User: The target is chloramphenicol phosphotransferase from Actinomycetes. Its site spans several helices and loops, mixing nonpolar patches with charged side chains.

Target sequence: MPESPRPTAPDGPRPGTVPGEPLTGKIIFLNGTSSSGKSSIAAELLRILDEPWFHMPVDAFHAMRSPREVAPEELPLVLRRTWQGFHRAVAGMAAAGNNVVVDHVLSEEWRLRDCLRLFEPRNVVLVGVRCSLEELRRREQARGDRPAGLAARQLRQVHAYGPYDVECDTTTASSVDCARRIRSFLARRPFPTAFERLRAEAAPGGQPLGDRPWPPGP

Starting minibinder, 89 residues: MSEEAIRRLARRLAEDALEEFSFMSSLGSFNFIMQYIRDQARKYGLGEELRRLEAAVDRFFANEDLDDEAIISALRDELESFFFAVYSQ

Co-folded model of the target and the binder:
């Protein structure tokens, strides 16, 4: 093992790495509809995991945009760049050694493909956060801060990319139960991971992602 | 711009917005689109057009039959009418 740059304190910590830690951080990728409970699971994960983790919700990135007027022709590009920026921010955090809980809605195939290109597949735990339509509508009605039926629209596509590494059904399971299930999976992480499988399927000549045809995108 | 050109633009923009609402990826993208629409309505005094459009958006998202063509067509028509009004200013 080559020595790092000679430290001024020979017995001090070496720069650059901590022995036994990977250079690339871990990603817990929560995929599910609006109102499925992803943020509650993320909050609980940050509380119970032994290492520092960052919650990175895609909605925070959309909320960062200036409220200034954008030409109608530019609107699709502005939205696409926001998603692309979010994926790259996650990848950058992981590359720096940070552990990240990604909070996303994979309602279009290109978003998953972008993540598959950017994230180290062996470091991603892909979590399907499911919730029954009846419960989703109840949650939307109770909150009142989002369109009724948003989750129903997302359900048409969001879960097309199974099997997941972990599935959590928040209709019946609490965020605590879900977080513990995810933590238990992290300790065992069998290979190949869902991300490894999906990357192989996305290669030239591979099958389309998911079990169902993806509708044409914008 | 001619009326025909404005109508084509409005139709294209309506289809784009309808597609985004149909494949809704996040609350943030919905809010972004609706904020744009509300800002245009304020800028050009299109309060009545906005009221009709918002009602169509509410019915579209509230409808449990996601393939209800009458609801989809009503939203498409109100989007087109709204954008036509914006670009007719």

How are its variants compared?

Expert: Every structure and every effect on binding here comes from computed models of the complex, with nothing measured. Each variant is compared with the working design, the best so far.

User: What does L13R do in the binder's first helix?

Expert: It is predicted to be tolerated, with no gain, so Leu13 stays. Both side chains rest against target Pro72, and arginine's hydrocarbon stem can probably stand in for leucine.

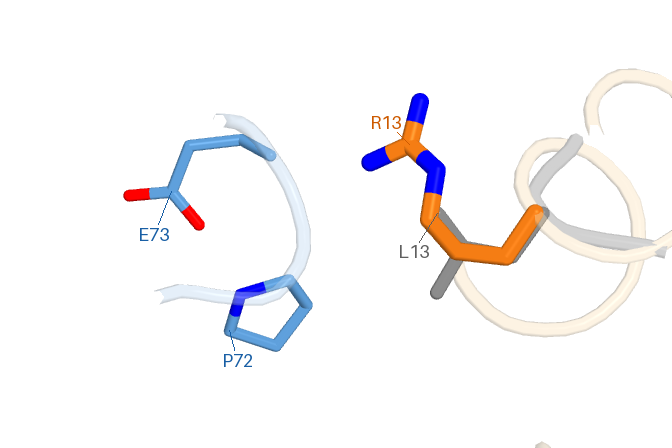
L13R beside target Pro72 and Glu73, with the old side chain gray, the new one orange and target residues blue. Only one of the repeated predictions is pictured each time, with dashes for its possible hydrogen bonds; the text goes by what most predictions agree on, which may be fewer bonds.

User: And L66V, in the loop after the third helix?

Expert: The calculation disfavors it. Leu66 lies against target Arg153 and Arg156, and its backbone hydrogen-bonds to that Arg153. The valine variant has no reliable placement, so it is only an inference that a short, beta-branched side chain suits this loop poorly.

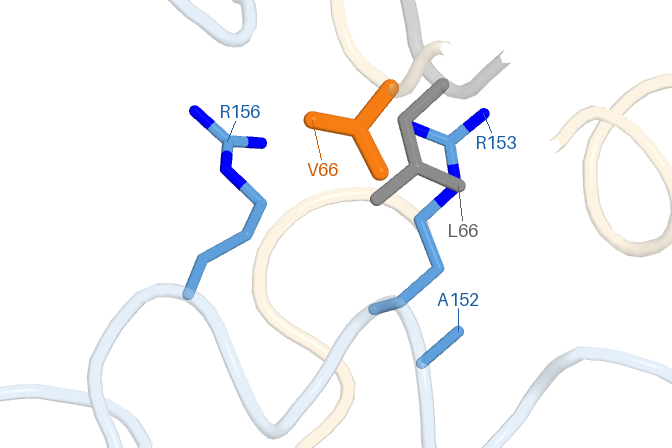
L66V with target Ala152, Arg153 and Arg156.

User: What about A62Q in the third helix?

Expert: It comes out level and is not kept. Ala62 grazes target Arg137 and Ala148. Glutamine makes fuller contact with the latter, apparently too peripheral a gain to matter.

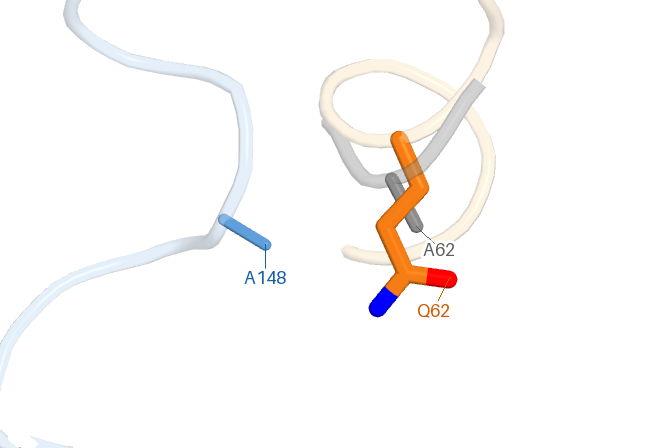
A62Q next to target Ala148.

User: How does S25G fare, in the loop after the first helix?

Expert: It comes out ahead in the prediction and enters the working design. Ser25 contacts target Trp83 and hydrogen-bonds to target Arg111, whereas glycine only brushes them. Elsewhere, target Glu73 gains a contact with binder Leu13 and a hydrogen bond with binder Tyr87. Glycine's backbone freedom may let the binder settle differently.

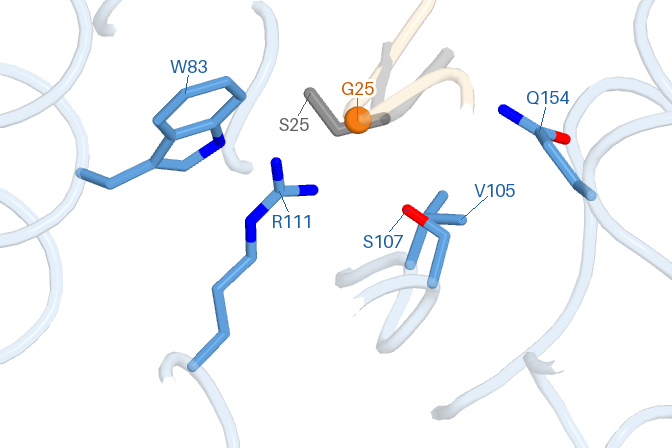
S25G among target Trp83, Val105, Ser107, Arg111 and Gln154.

User: What happens with L66Q?

Expert: The prediction is essentially unchanged, and Leu66 remains. Glutamine preserves the loop's contacts with target Arg153 and Arg156 and adds a hydrogen bond to the backbone of target Ala152. That bond may merely repay the cost of taking the amide out of water.

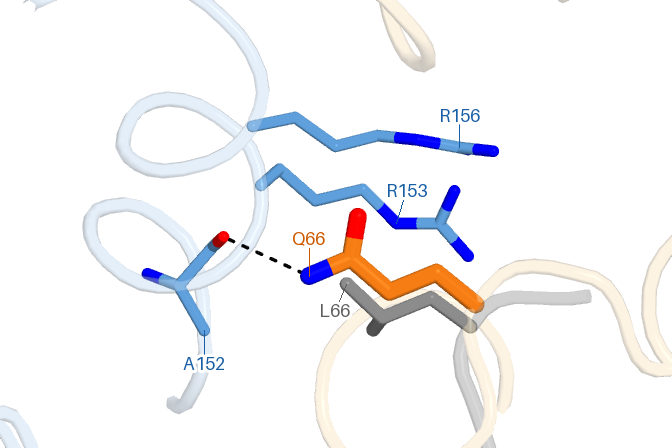
L66Q with target Ala152, Arg153 and Arg156.

User: And F30R in the second helix?

Expert: It is predicted to be severely damaging and is dropped. Phe30 sits against target Pro147, a typical pairing of aromatic and proline rings. The arginine variant cannot be placed with confidence, but a flexible, charged side chain is plausibly a poor match for that nonpolar surface.

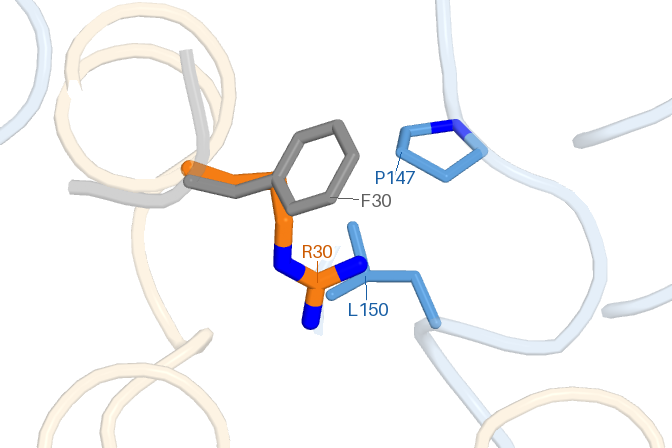
F30R near target Pro147 and Leu150.

User: What about F61W in the third helix?

Expert: This variant comes out behind, so Phe61 stays. Its ring fits against target Pro147, Gly149, Leu150 and Arg153. Tryptophan may be too bulky there, though the model is too uncertain to show its contacts.

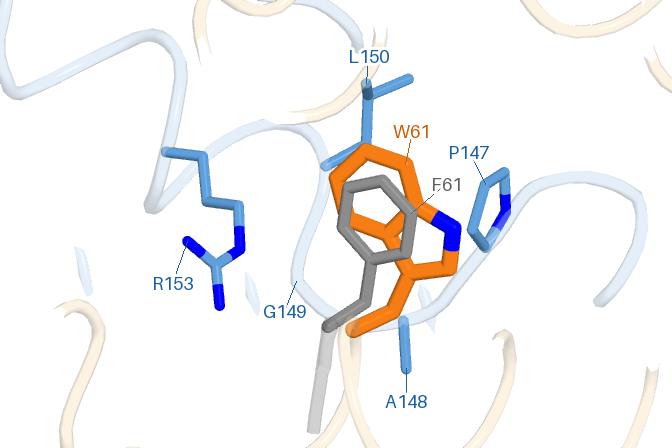
F61W with target Pro147, Gly149, Leu150 and Arg153.

User: How does L66E compare?

Expert: It is predicted to destabilize the complex and is set aside. Leucine's partners, target Arg153 and Arg156, might seem to invite an acid, yet no dependable arrangement emerges. The contacts do not explain why glutamate fares worse than the similarly shaped glutamine.

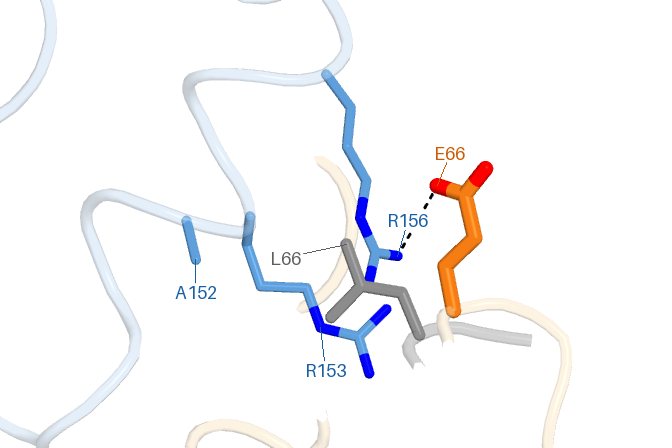
L66E with target Ala152, Arg153 and Arg156.

User: And F23Y, at the end of the first helix?

Expert: The calculation is indifferent, leaving Phe23 in place. Either residue leans on target Glu108 and hydrogen-bonds through its backbone to target Ser107. The added hydroxyl finds no evident partner.

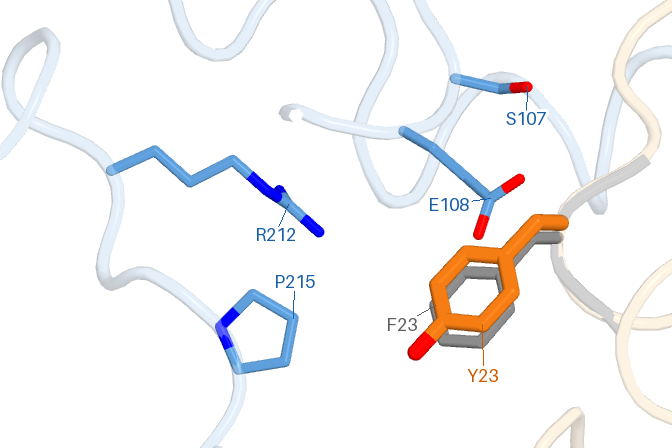
F23Y near target Ser107, Glu108, Arg212 and Pro215.

User: What does M24V do in the adjoining loop?

Expert: It is predicted to be advantageous and joins S25G in the working design. Like methionine, valine touches target Leu150 and makes backbone hydrogen bonds to target Ser107 and Gln154. These unchanged contacts leave the gain unexplained, although a less flexible side chain may cost less to immobilize.

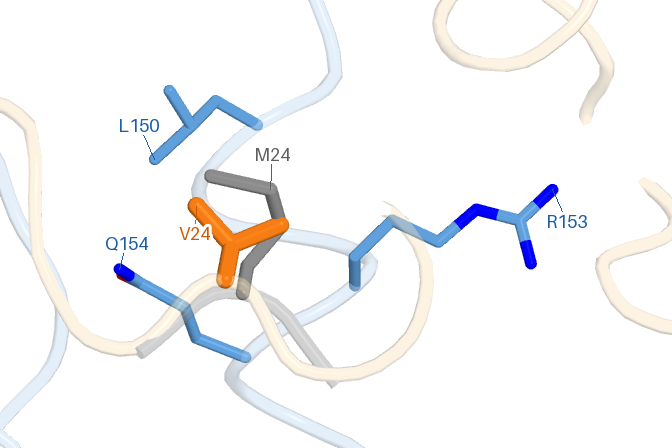
M24V beside target Leu150, Arg153 and Gln154.

User: What about L66W?

Expert: It is tolerated in the prediction, without benefit, and is not adopted. Tryptophan retains leucine's contacts, reaches target Leu155 and hydrogen-bonds to the backbone of target Ala152. Among other shifts, binder Glu64 gains a salt bridge to target Arg137, while binder Phe61 loses target Pro147. The gains and losses may cancel.

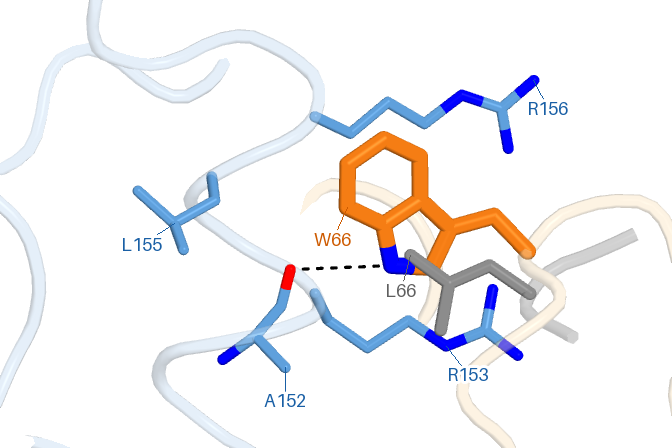
L66W with target Ala152, Arg153, Leu155 and Arg156.

User: How does A17F fare in the first helix?

Expert: The calculation strongly favors it, and it is carried forward. Ala17 has no consistent contact with the target, whereas phenylalanine reaches target Leu75, probably filling a nonpolar gap. Binder Phe23 also gains a backbone hydrogen bond to target Arg111, and binder Leu27 meets target Leu150. Target His62 trades a hydrogen bond with binder Ser26 for contact with binder Ser29.

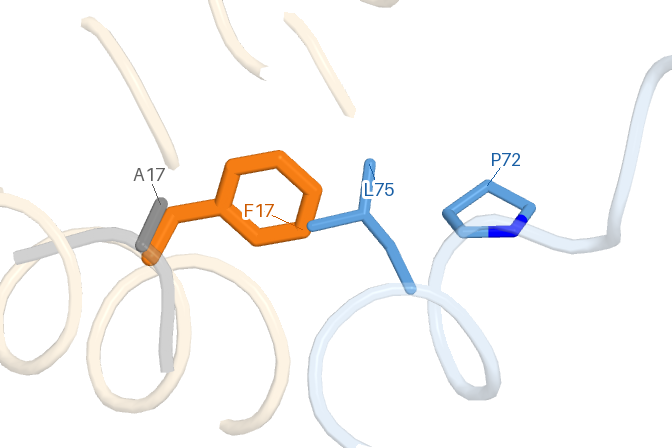
A17F beside target Pro72 and Leu75.

User: And F23L?

Expert: It falls behind in the prediction, so Phe23 is retained. Leucine keeps the contacts with target Ser107 and Glu108 but loses the backbone hydrogen bond to target Arg111. An aromatic ring may help position the backbone for that bond.

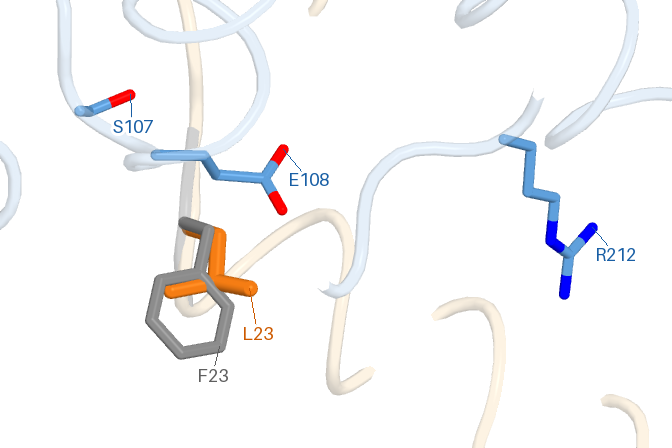
F23L near target Ser107, Glu108 and Arg212.

User: What does F23Y do now that the binder has Val24 and Phe17?

Expert: Again it comes out even and is not kept. Tyrosine maintains the contact with target Glu108 and the backbone bonds to target Ser107 and Arg111, consistent with the ring being what matters.

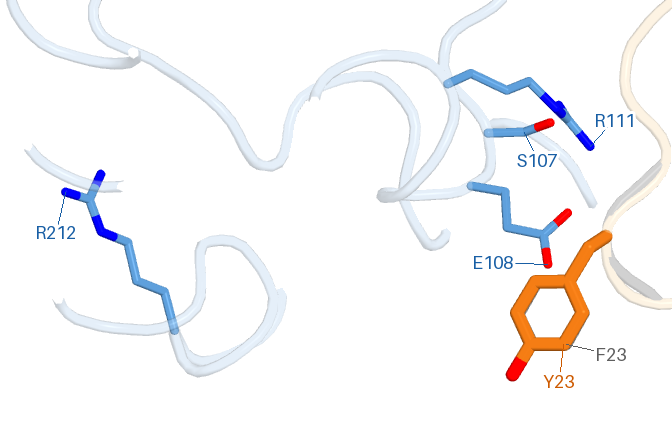
F23Y with target Ser107, Glu108, Arg111 and Arg212.

User: What about E19H in the first helix?

Expert: This mutation is predicted to stabilize the complex and joins the working design. Glu19 puts a negative charge near target Glu108. Histidine instead touches that residue and hydrogen-bonds to it, probably replacing repulsion with attraction. Binder Lys43 also gains packing against target Glu69.

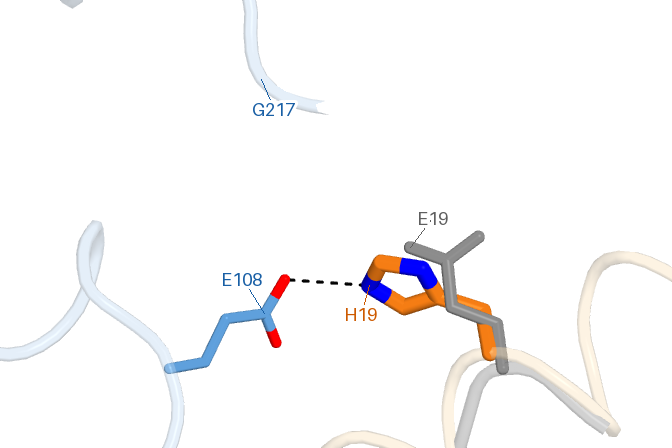
E19H with target Glu108 and Gly217.

User: And Y36V in the second helix?

Expert: It is favored by the calculation and is kept. Tyr36 contacts target Val70, Pro72 and Leu75 and hydrogen-bonds to the backbone of that Val70. Valine keeps only the packing against the first two, but its neighbors adjust: binder Phe17 reaches target Pro72, binder Phe32 reaches target Val70, and binder Ile33 moves from target Leu79 to Leu75. The smaller side chain may let this nonpolar cluster fit together better.

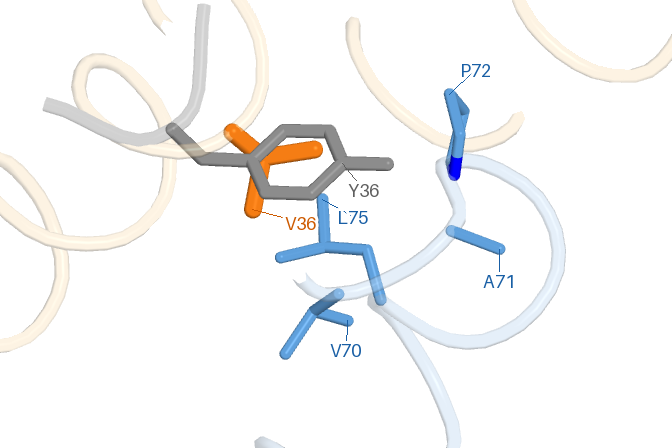
Y36V among target Val70, Ala71, Pro72 and Leu75.

User: Which design is best overall?

Expert: The one carrying A17F/E19H/M24V/S25G/Y36V. It comes out far ahead of the start, with a confidently predicted interface.

Final sequence: MSEEAIRRLARRLAEDFLHEFSFVGSLGSFNFIMQVIRDQARKYGLGEELRRLEAAVDRFFANEDLDDEAIISALRDELESFFFAVYSQ

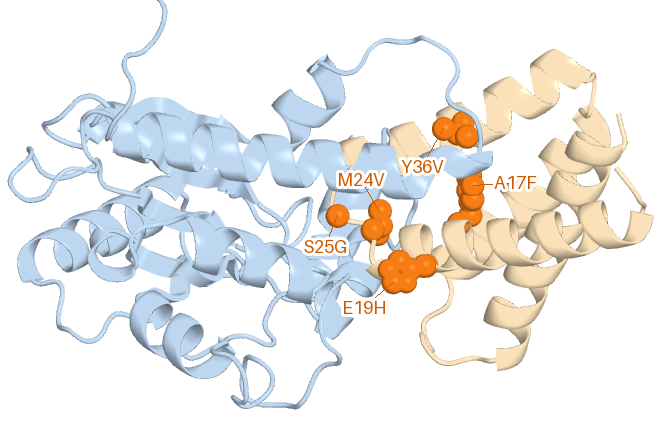
The whole final complex, with the target pale blue, the binder pale orange and side chains that differ from the start as orange spheres.

User: What does this target want from a binder?

Expert: The predictions favor nonpolar cover over two patches. Binder Phe17, Phe32, Ile33 and Val36 cover the target's stretch from Val70 to Leu79, with a ring preferred to alanine at binder position 17 and compact valine to tyrosine at 36. Binder Val24, Leu27, Phe30 and Phe61 cover the region around target Pro147 and Leu150.

Near target Ser107, Glu108 and Arg111, the calculation favors a binder with hydrogen-bonding histidine at 19, an aromatic ring at 23 and glycine at 25. Binder position 66 accepts leucine, glutamine or tryptophan, each keeping the backbone bond to target Arg153. Binder Lys43, Glu64 and Asp67 form modelled salt bridges with target Glu69, Arg137 and Arg156, respectively, though no variant tests them.

In the binder, the predictions argue most strongly against arginine at 30, and also against tryptophan at 61, leucine at 23, valine or glutamate at 66, and glutamate at 19, where it faces a like charge.